# Side-chain substitutions in a minibinder against an SRPBCC family protein

The surface covered by the binder comprised part of a β-sheet and a neighbouring helix of the target, an SRPBCC family protein from Microbacteriaceae. All structures and outcomes below were computed, and they remain predictions unverified by measurement.

Target sequence, possibly a single domain of the protein: MPKSAPSDRPSRHTVLRSYAGEIHAEPGAVYAAIKRRLTPPDPDVTRFTADDAERLLVVQGGWWYRGEYRVLPVDGGSRIEHELLNVAGPLHFLGGFAARASVRQSAHVFGRLLTELAAELEA

Starting binder, 65 residues: MKKIKEFAKKHGYKLLEVESDEDMEIYTYYDEKEDKEVVFIYMYKLSGGIGVVMDLEGADEFLRL

Computed backbone of the complex, before any changes:
């Protein structure tokens, strides 16, 4: 059976960064495009769950990493929300320390995602 | 960019760093009141689109401007 990420956040979690942006494209199309991009190349290492009803995508590793993406309708397009979380259980603070490189790069990663989605989907 | 600078001035954020590449400019500010960074991502190709790294309630305020 394919491994899936938990739909709900683990009880022990810390939100490391929250991101938001808007593009001028239909929410269903935006969600589908993000879903395609987030499909993990190795499902044994990285778990993935898509909640199509909530337009929520979850990627979770085996230790500290959890990424959530949510797509919301707004006037004229879509709002994309992303949250990066530390979900390490035991020794939770070590997960926060390990996440520092990801946090440092996260603004560029988010900006590139939105740029690429807009190029694909905005007419 | 004027929107970013005006919002940062309104909230008292102090500019720490500006980075750029061919697709975007990233403005890193510091919020002294909350002791945290606030980041704005100006994406050249999104017709003035700006992404934000901040709490989602603050993000809602900025994006509705």
């Amino acid at each position: 059976m394919p491994k899936s990420a938990p739909s709900d956040r683990p009880s022990r979690h810390t939100v490391l960064r929250s991101y938001a942006g808007e593009i001028h494209a239909e929410p269903g199309a935006v969600y589908a495009a993000i879903k395609r991009r987030l499909t993990p190349p190795d499902p044994d290492v990285t778990r993935f769950t898509a909640d199509d009803a909530e337009r929520l995508l979850v990627v979770q590793g085996g230790w500290w990493y959890r990424g959530e993406y949510r797509v919301l309708p707004v006037d004229g397009g879509s709002r994309i929300e992303h949250e990066l979380l530390n979900v390490a259980g035991p020794l939770h603070f070590l997960g926060g320390f390990a996440a520092r490189a990801s946090v440092r790069q996260s603004a560029h990663v988010f900006g590139r995602l939105l740029t690429e989605l807009a190029a694909e989907l905005e007419a | 960019m004027k929107k970013i600078k005006e919002f940062a001035k309104k909230h008292g954020y102090k500019l720490l760093e500006v980075e750029s590449d061919e697709d975007m400019e990233i403005y890193t500010y510091y919020d002294e009141k909350e002791d945290k960074e606030v980041v704005f991502i100006y994406m050249y190709k999104l017709s003035g689109g700006i992404g934000v790294v901040m709490d989602l309630e603050g993000a809602d305020e900025f994006l509705r401007l």

At the outset, the binder's last strand paired with the target strand bearing S18 and A20, while its other strands faced the target helix between A107 and A118. Each design was made from, and compared with, the most favourable one up to that point, called the working design. Substituted positions always belong to the binder.

## 1. Position 63

The first substitution was L to F at position 63, in the binder's second helix, where the leucine lay against target A20 and E22. Relative to the starting sequence, it made the binder a better predicted binder of the target. The phenylalanine kept that footing and also covered target G21. Glycine leaves the face of a strand exposed, which probably suited a flat ring. This became the working design.

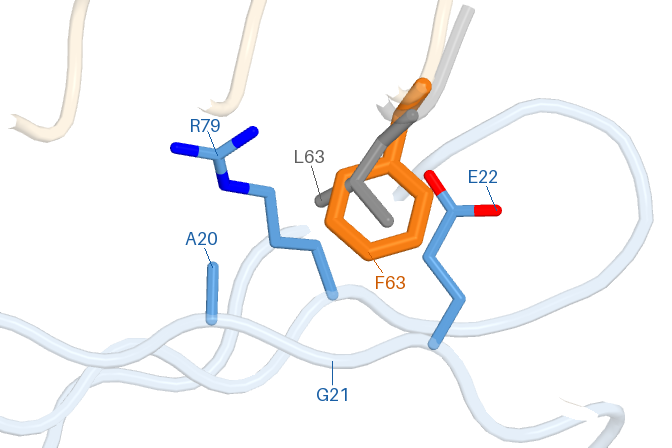
L to F at position 63 near target A20, G21, E22 and R79, with the old side chain gray, the new one orange and target residues blue. Throughout, dashed lines are the polar contacts of just the one model drawn; only those that persist from model to model count as bonds in the text.

## 2. Positions 43, 52 and 54

This design combined M to V at position 43, V to A at position 52 and M to S at position 54. In the third strand, M43 had touched target G111 and L114; V52, in the fourth, and M54, in the following loop, had formed backbone hydrogen bonds with target A20 and S18, respectively. Against the target, the set made for a better binder in the model, and it was carried forward.

V43 now met target L114 and T115, A52 met F110, and S54 met Y19. Binder V39 and I41 also reached Y19, and the backbone bond to A20 passed to binder V53. The smaller side chains may have let the strand settle in a new register, although no single substitution could be credited.

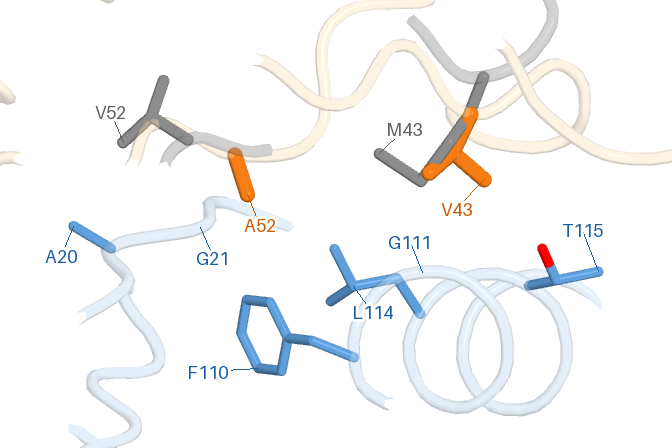
V to A at position 52 and M to V at position 43, with target A20, F110, L114 and T115.

## 3. Positions 26, 39 and 59

I to F at position 26 and V to A at position 39 altered strand residues that touched the target's A107 and H108, and its Y19, respectively. They came with A to L at position 59, a helix residue that grazed target A20 and R79. Predicted binding dropped sharply, and the working design was retained.

F26 kept the same partners and L59 rested on A20 and R79, but A39 lost Y19. Binder I41, K45 and L46 also lost contacts along the target helix, suggesting that the redistributed bulk had disturbed the fit.

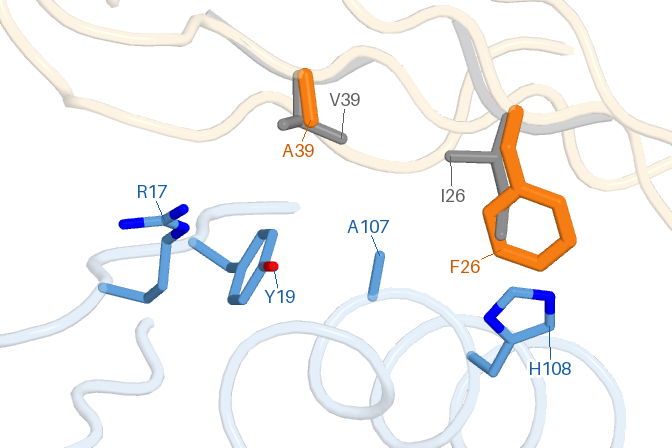
I to F at position 26 and V to A at position 39, with target R17, Y19, A107 and H108.

## 4. Positions 37 and 53

E to Q at position 37 replaced a third-strand residue that formed a salt bridge with target R17, and V to I at position 53 changed the residue backbone-bonded to target A20. With both introduced, the modelled complex was tighter, and this became the working design.

Q37 only brushed R17, while I53 preserved the backbone bond. The salt bridge was evidently dispensable here. Binder D60 no longer sat close to the like-charged target E22, but the contacts offered no firm explanation.

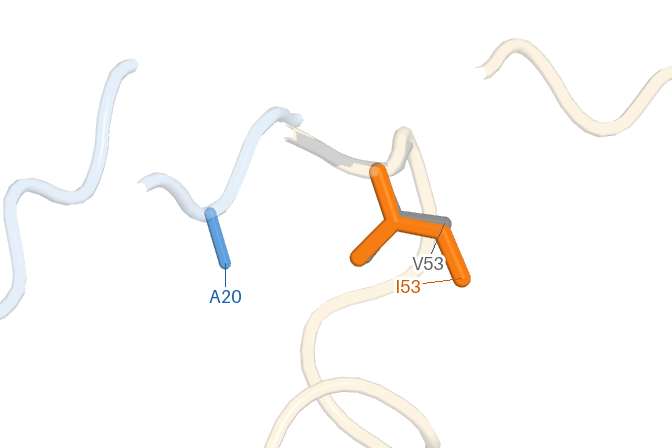
V to I at position 53, with target A20.

## 5. Positions 46 and 55

L to Y at position 46 replaced a loop residue nestled among target I23, L114 and A118. It was paired with D to Y at position 55, a loop residue with marginal contact to target S18. In this binder, the pair reduced predicted binding and was discarded.

Y55 remained peripheral, and Y46 found no lasting partner. Binder S47 lost its hydrogen bonds to target H24 and E122, and binder G51 its backbone bond to E22. The tyrosine at 46 may have been too large for the leucine's hydrophobic niche.

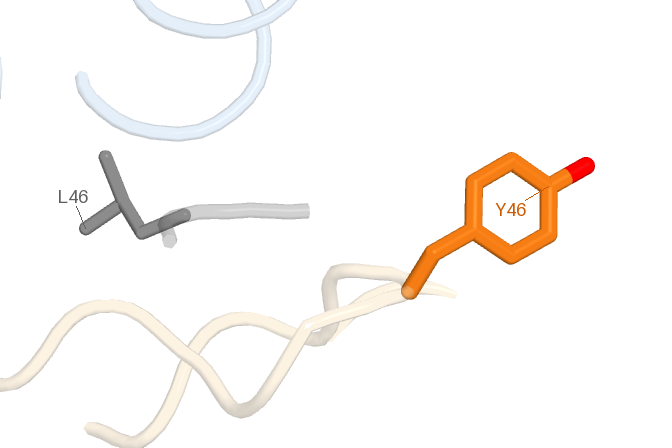
L to Y at position 46, with the old binder laid onto the new pose and no target residue near enough to draw.

## 6. Positions 19 and 46

E to D at position 19, a first-strand residue that skimmed target H108, accompanied L to F at position 46, the leucine touching target I23, L114 and A118. Together they impaired modelled binding and were not kept.

D19 gained a hydrogen bond to H108, but F46 shifted to target A118 and A119, leaving binder I50 to cover the leucine's site. Binder S47 again lost its bonds to H24 and E122. Both aromatic replacements thus seemed to distort this loop, though neither was tested alone.

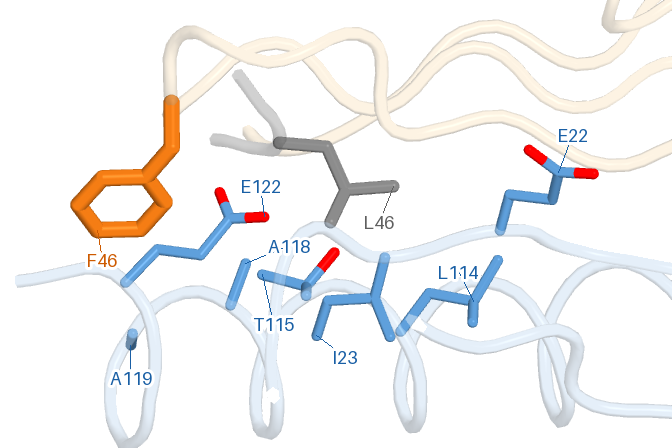
L to F at position 46, with target I23, L114, A118, A119 and E122.

## 7. Position 39

V to K at position 39 placed a charge where valine had rested on target Y19. Relative to the working design, it gave a roughly equivalent predicted binder and was not adopted. The lysine touched target Y19 and A107 only lightly. Its flexible chain could probably direct the charge toward solvent, and close contact here appeared unnecessary.

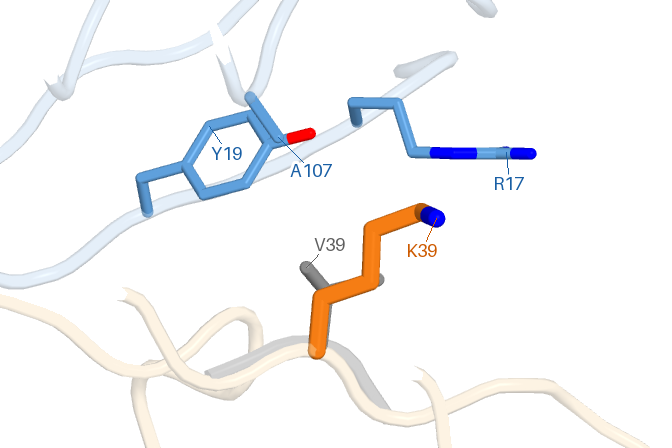
V to K at position 39, with target R17, Y19 and A107.

## 8. Position 51

G to A at position 51 added a methyl group to a fourth-strand residue whose backbone bonded to target E22. This made for a worse binder in the model, so glycine stayed. The alanine kept the bond and gained contact with target L114. The contacts did not explain the decline, but the methyl may have crowded the interface or restricted a backbone that needed glycine's freedom.

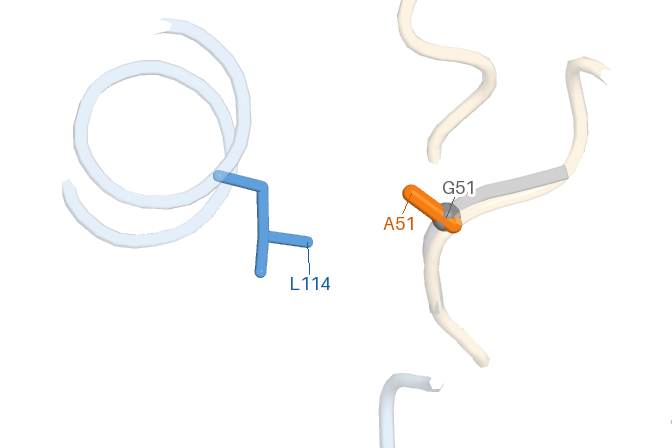
G to A at position 51, with target L114.

## 9. Positions 53 and 56

I to M at position 53, the backbone partner of target A20, was combined with L to V at position 56. That helix leucine spanned target S18, Y19, A20, E81 and E83, and its backbone bonded to R79. Computed binding fell, and the pair was set aside.

M53 retained the backbone bond, whereas V56 disengaged from the target. Binder D55 moved onto target S18 and Y19, and binder S54 left Y19. Valine was plausibly too short to hold the helix against the sheet, although the methionine may have contributed.

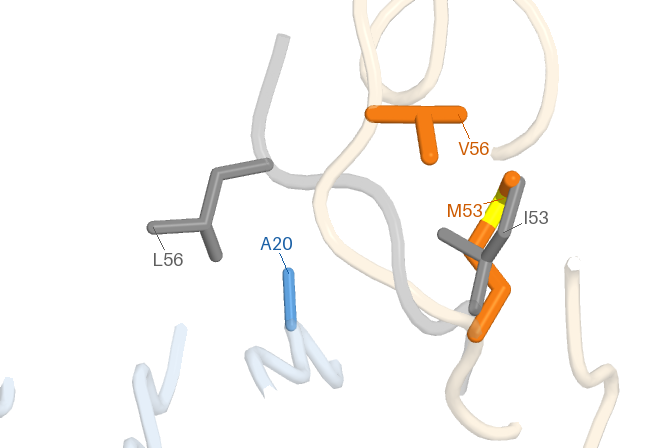
L to V at position 56 and I to M at position 53, with target A20 and the old binder laid onto the new pose.

## 10. Positions 50 and 56

I to L at position 50 changed a loop residue that lightly touched target E22, and L to I at position 56 changed the leucine spread across the target sheet. The predicted complex was essentially no different, and the working design stood.

L50 made no persistent contact. I56 kept target S18, E81 and E83 but gave up Y19, A20 and the bond to R79. Being a carbon larger than valine, isoleucine apparently reached enough of the sheet.

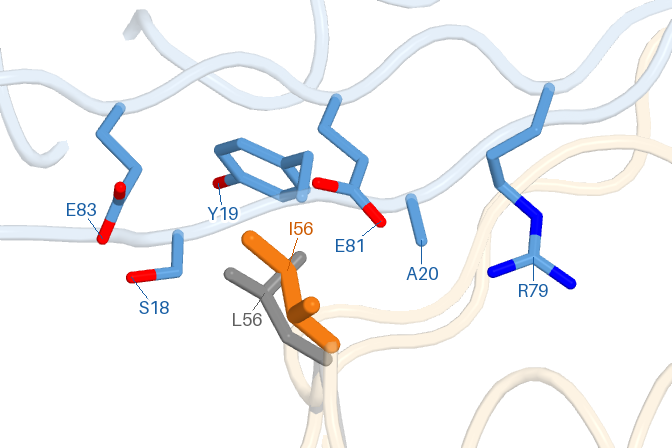
L to I at position 56, with target S18, Y19, A20, R79, E81 and E83.

## 11. Positions 45 and 52

K to R at position 45, a loop residue against target T115, was made alongside A to E at position 52, which faced target F110. In this binder, the pair greatly reduced predicted binding and was rejected.

R45 extended to target A118 and A119, while E52 pressed against G21, F110 and L114. Burying a carboxylate among nonpolar groups is costly, making the glutamate the likelier cause, though this design alone could not establish that.

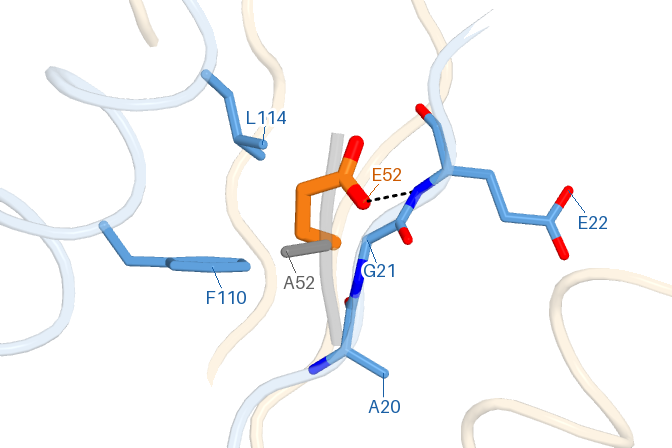
A to E at position 52, with target A20, G21, E22, F110 and L114.

## 12. Position 54

S to Q at position 54 lengthened the loop side chain lying against target Y19. It impaired binding in the model, and serine was retained. The glutamine touched target R17 as well as Y19, but binder V39 and L56 both lost Y19. The longer chain probably displaced its neighbours from the tyrosine.

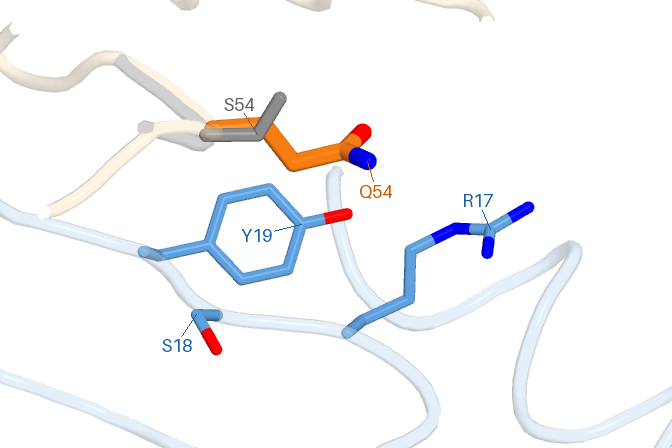
S to Q at position 54, with target R17, S18 and Y19.

## 13. Position 43

V to H at position 43 replaced the strand residue facing target L114 and T115. Relative to the working design, it made a far poorer predicted binder and was dropped.

The histidine hydrogen-bonded to T115 and touched target G111 and L114. However, binder M24 lost target R112, I41 lost F110, and L46 lost I23. A bulky, polar ring likely wedged the binder's sheet away from the helix, at a cost the new bond could not repay.

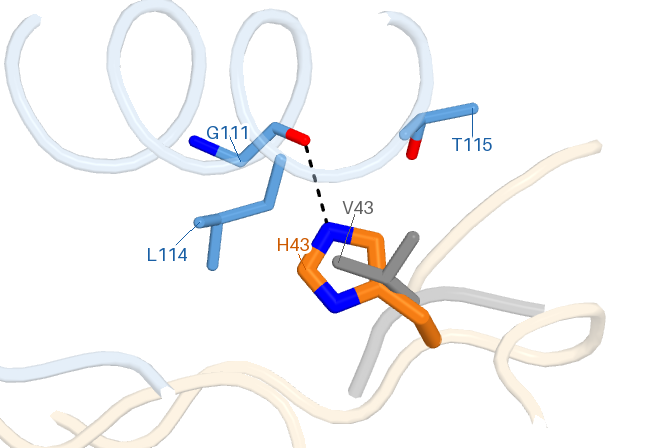
V to H at position 43, with target G111, L114 and T115.

## 14. Positions 43, 52 and 54

This design joined V to L at position 43, A to Q at position 52 and S to D at position 54. The original residues had touched the target's L114 and T115, its F110, and its Y19, respectively. The combination made for a much worse modelled binder and was not pursued.

L43 traded T115 for target G111, Q52 left F110 for Y19, and D54 merely grazed target S18. Binder D23, V39 and I41 also lost contacts. Enlarging all three side chains appeared to undo the close fit reached in design 2, though their individual shares were unknown.

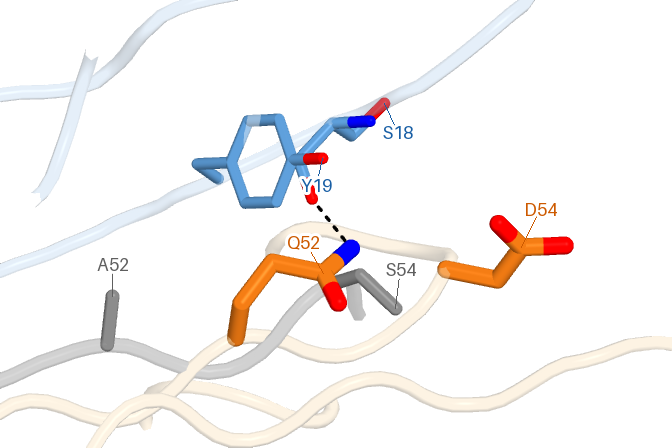
A to Q at position 52 and S to D at position 54, with target S18 and Y19 and the old binder laid onto the new pose.

## 15. Position 45

K to R at position 45, the lysine against target T115, was next made alone. Predicted binding held about steady, so lysine remained. The arginine again added target A118 and A119, to no evident benefit. Its neutrality pointed to the glutamate at position 52 as the main liability in design 11.

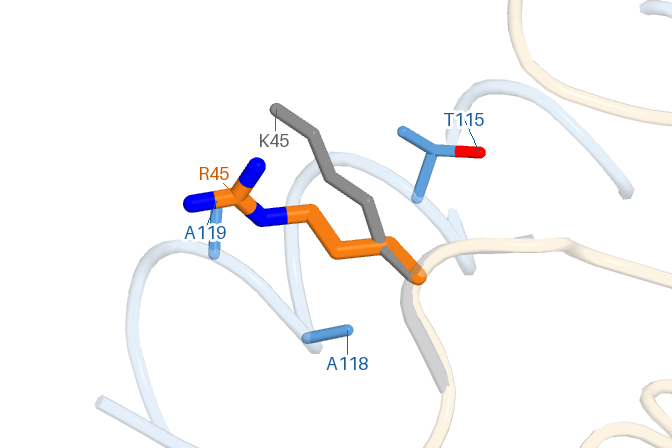
K to R at position 45, with target T115, A118 and A119.

## 16. Positions 54 and 63

S to A at position 54 removed a hydroxyl beside target Y19, and F to H at position 63 replaced the ring covering target A20, G21 and E22. With both introduced, the computed complex was weaker, and neither was kept.

A54 still touched Y19, although binder V39 no longer did, and H63 lost A20. The smaller, more polar ring may have covered the strand less well, but the missing hydroxyl could also have mattered.

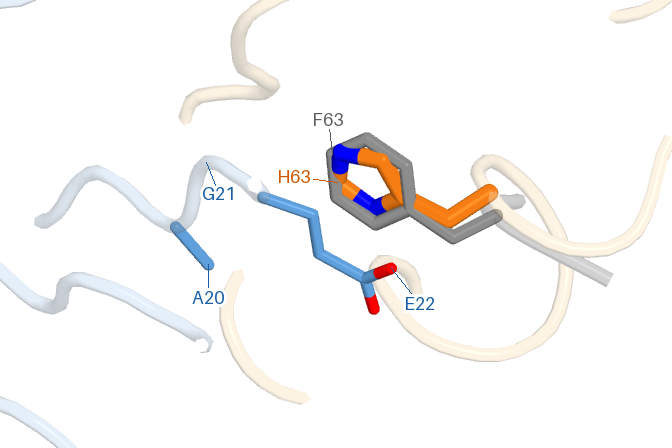
F to H at position 63, with target A20, G21 and E22.

## 17. Position 63

F to I at position 63 put a branched aliphatic residue in place of the ring over target A20, G21 and E22. In this binder, it reduced predicted binding, and phenylalanine stayed. The isoleucine missed A20, and binder G51 lost its backbone bond to E22. Of the residues tried here, only phenylalanine spanned the whole patch, which likely explained its advantage.

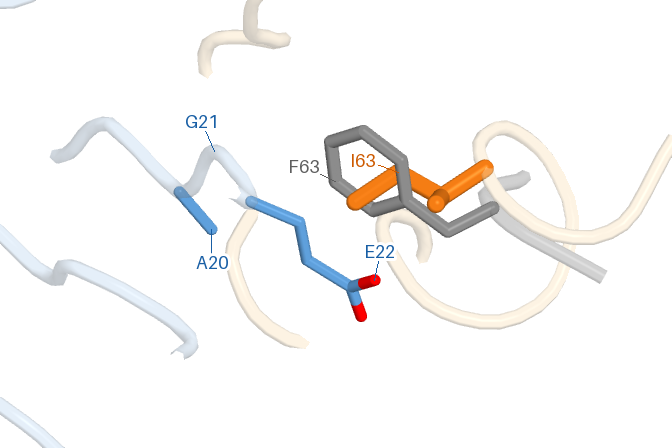
F to I at position 63, with target A20, G21 and E22.

## 18. Position 65

L to F at position 65 changed the binder's C-terminal residue, which had no sustained contact with the target. The substitution improved modelled binding and entered the working design. The phenylalanine also stayed clear of the target, and binder D60 moved near the like-charged target E22, so the contacts did not account for the gain. An effect on the binder's own packing was possible.

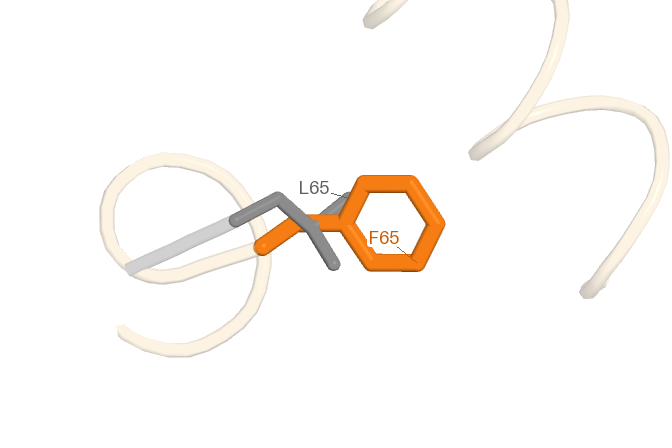
L to F at position 65, with no target residue near enough to draw.

## 19. Position 24

M to Y at position 24 replaced a second-strand residue lying across target H108, G111 and R112. Relative to the working design, the result was an about equivalent predicted binder, and methionine was retained. The tyrosine covered the same residues, and both it and binder E19 formed hydrogen bonds to H108. Such bonds may have gained little over those that water could supply.

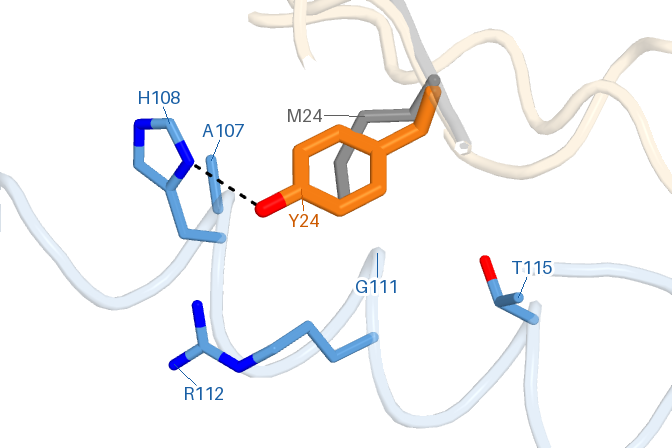
M to Y at position 24, with target A107, H108, G111, R112 and T115.

## What the predictions favoured

Design 18 was the best overall, with a confidently modelled interface and far better predicted binding than the start. It carried V43, A52, S54, Q37, I53, F63 and F65.

Final sequence: MKKIKEFAKKHGYKLLEVESDEDMEIYTYYDEKEDKQVVFIYVYKLSGGIGAISDLEGADEFFRF

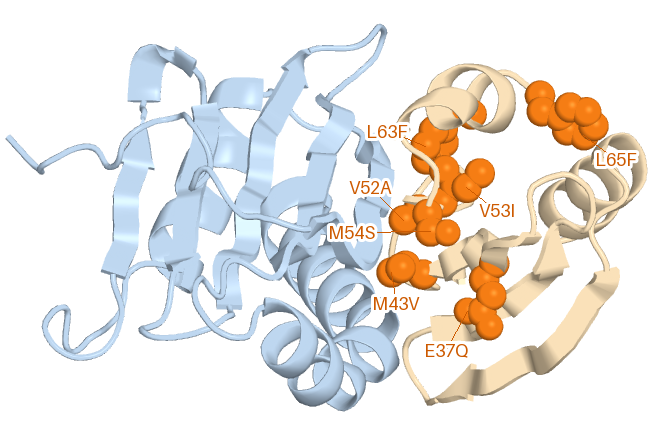
The final complex, with the target pale blue, the binder pale orange and side chains that differ from the start as orange spheres.

The predictions favoured a binder that paired closely with the target strand, through backbone bonds from positions 51 and 53 to target E22 and A20. Small side chains suited this region: glycine at 51, alanine at 52 against target F110, serine at 54 against Y19, and valine at 43 against L114 and T115.

Larger hydrophobic residues were favoured around that centre. Leucine at 46 fitted among target I23, L114 and A118, with binder S47 bonding to H24 and E122. Leucine or isoleucine at 56 held the sheet, and phenylalanine at 63 covered target A20 to E22. Binder I26 and I41 lay against the target helix, and salt bridges joined binder D21 and D23 to target R112 and D60 to R79, although these were not tested individually. Positions 24, 39 and 45 tolerated the larger side chains tried singly.

The predictions argued against bulky or charged residues at 43, 52 and 54, aromatic rings at 46 and shortening at 56, with the caveat that several of these were seen only in combination. An added hydrogen bond or contact did not help when it came at the expense of the surrounding fit.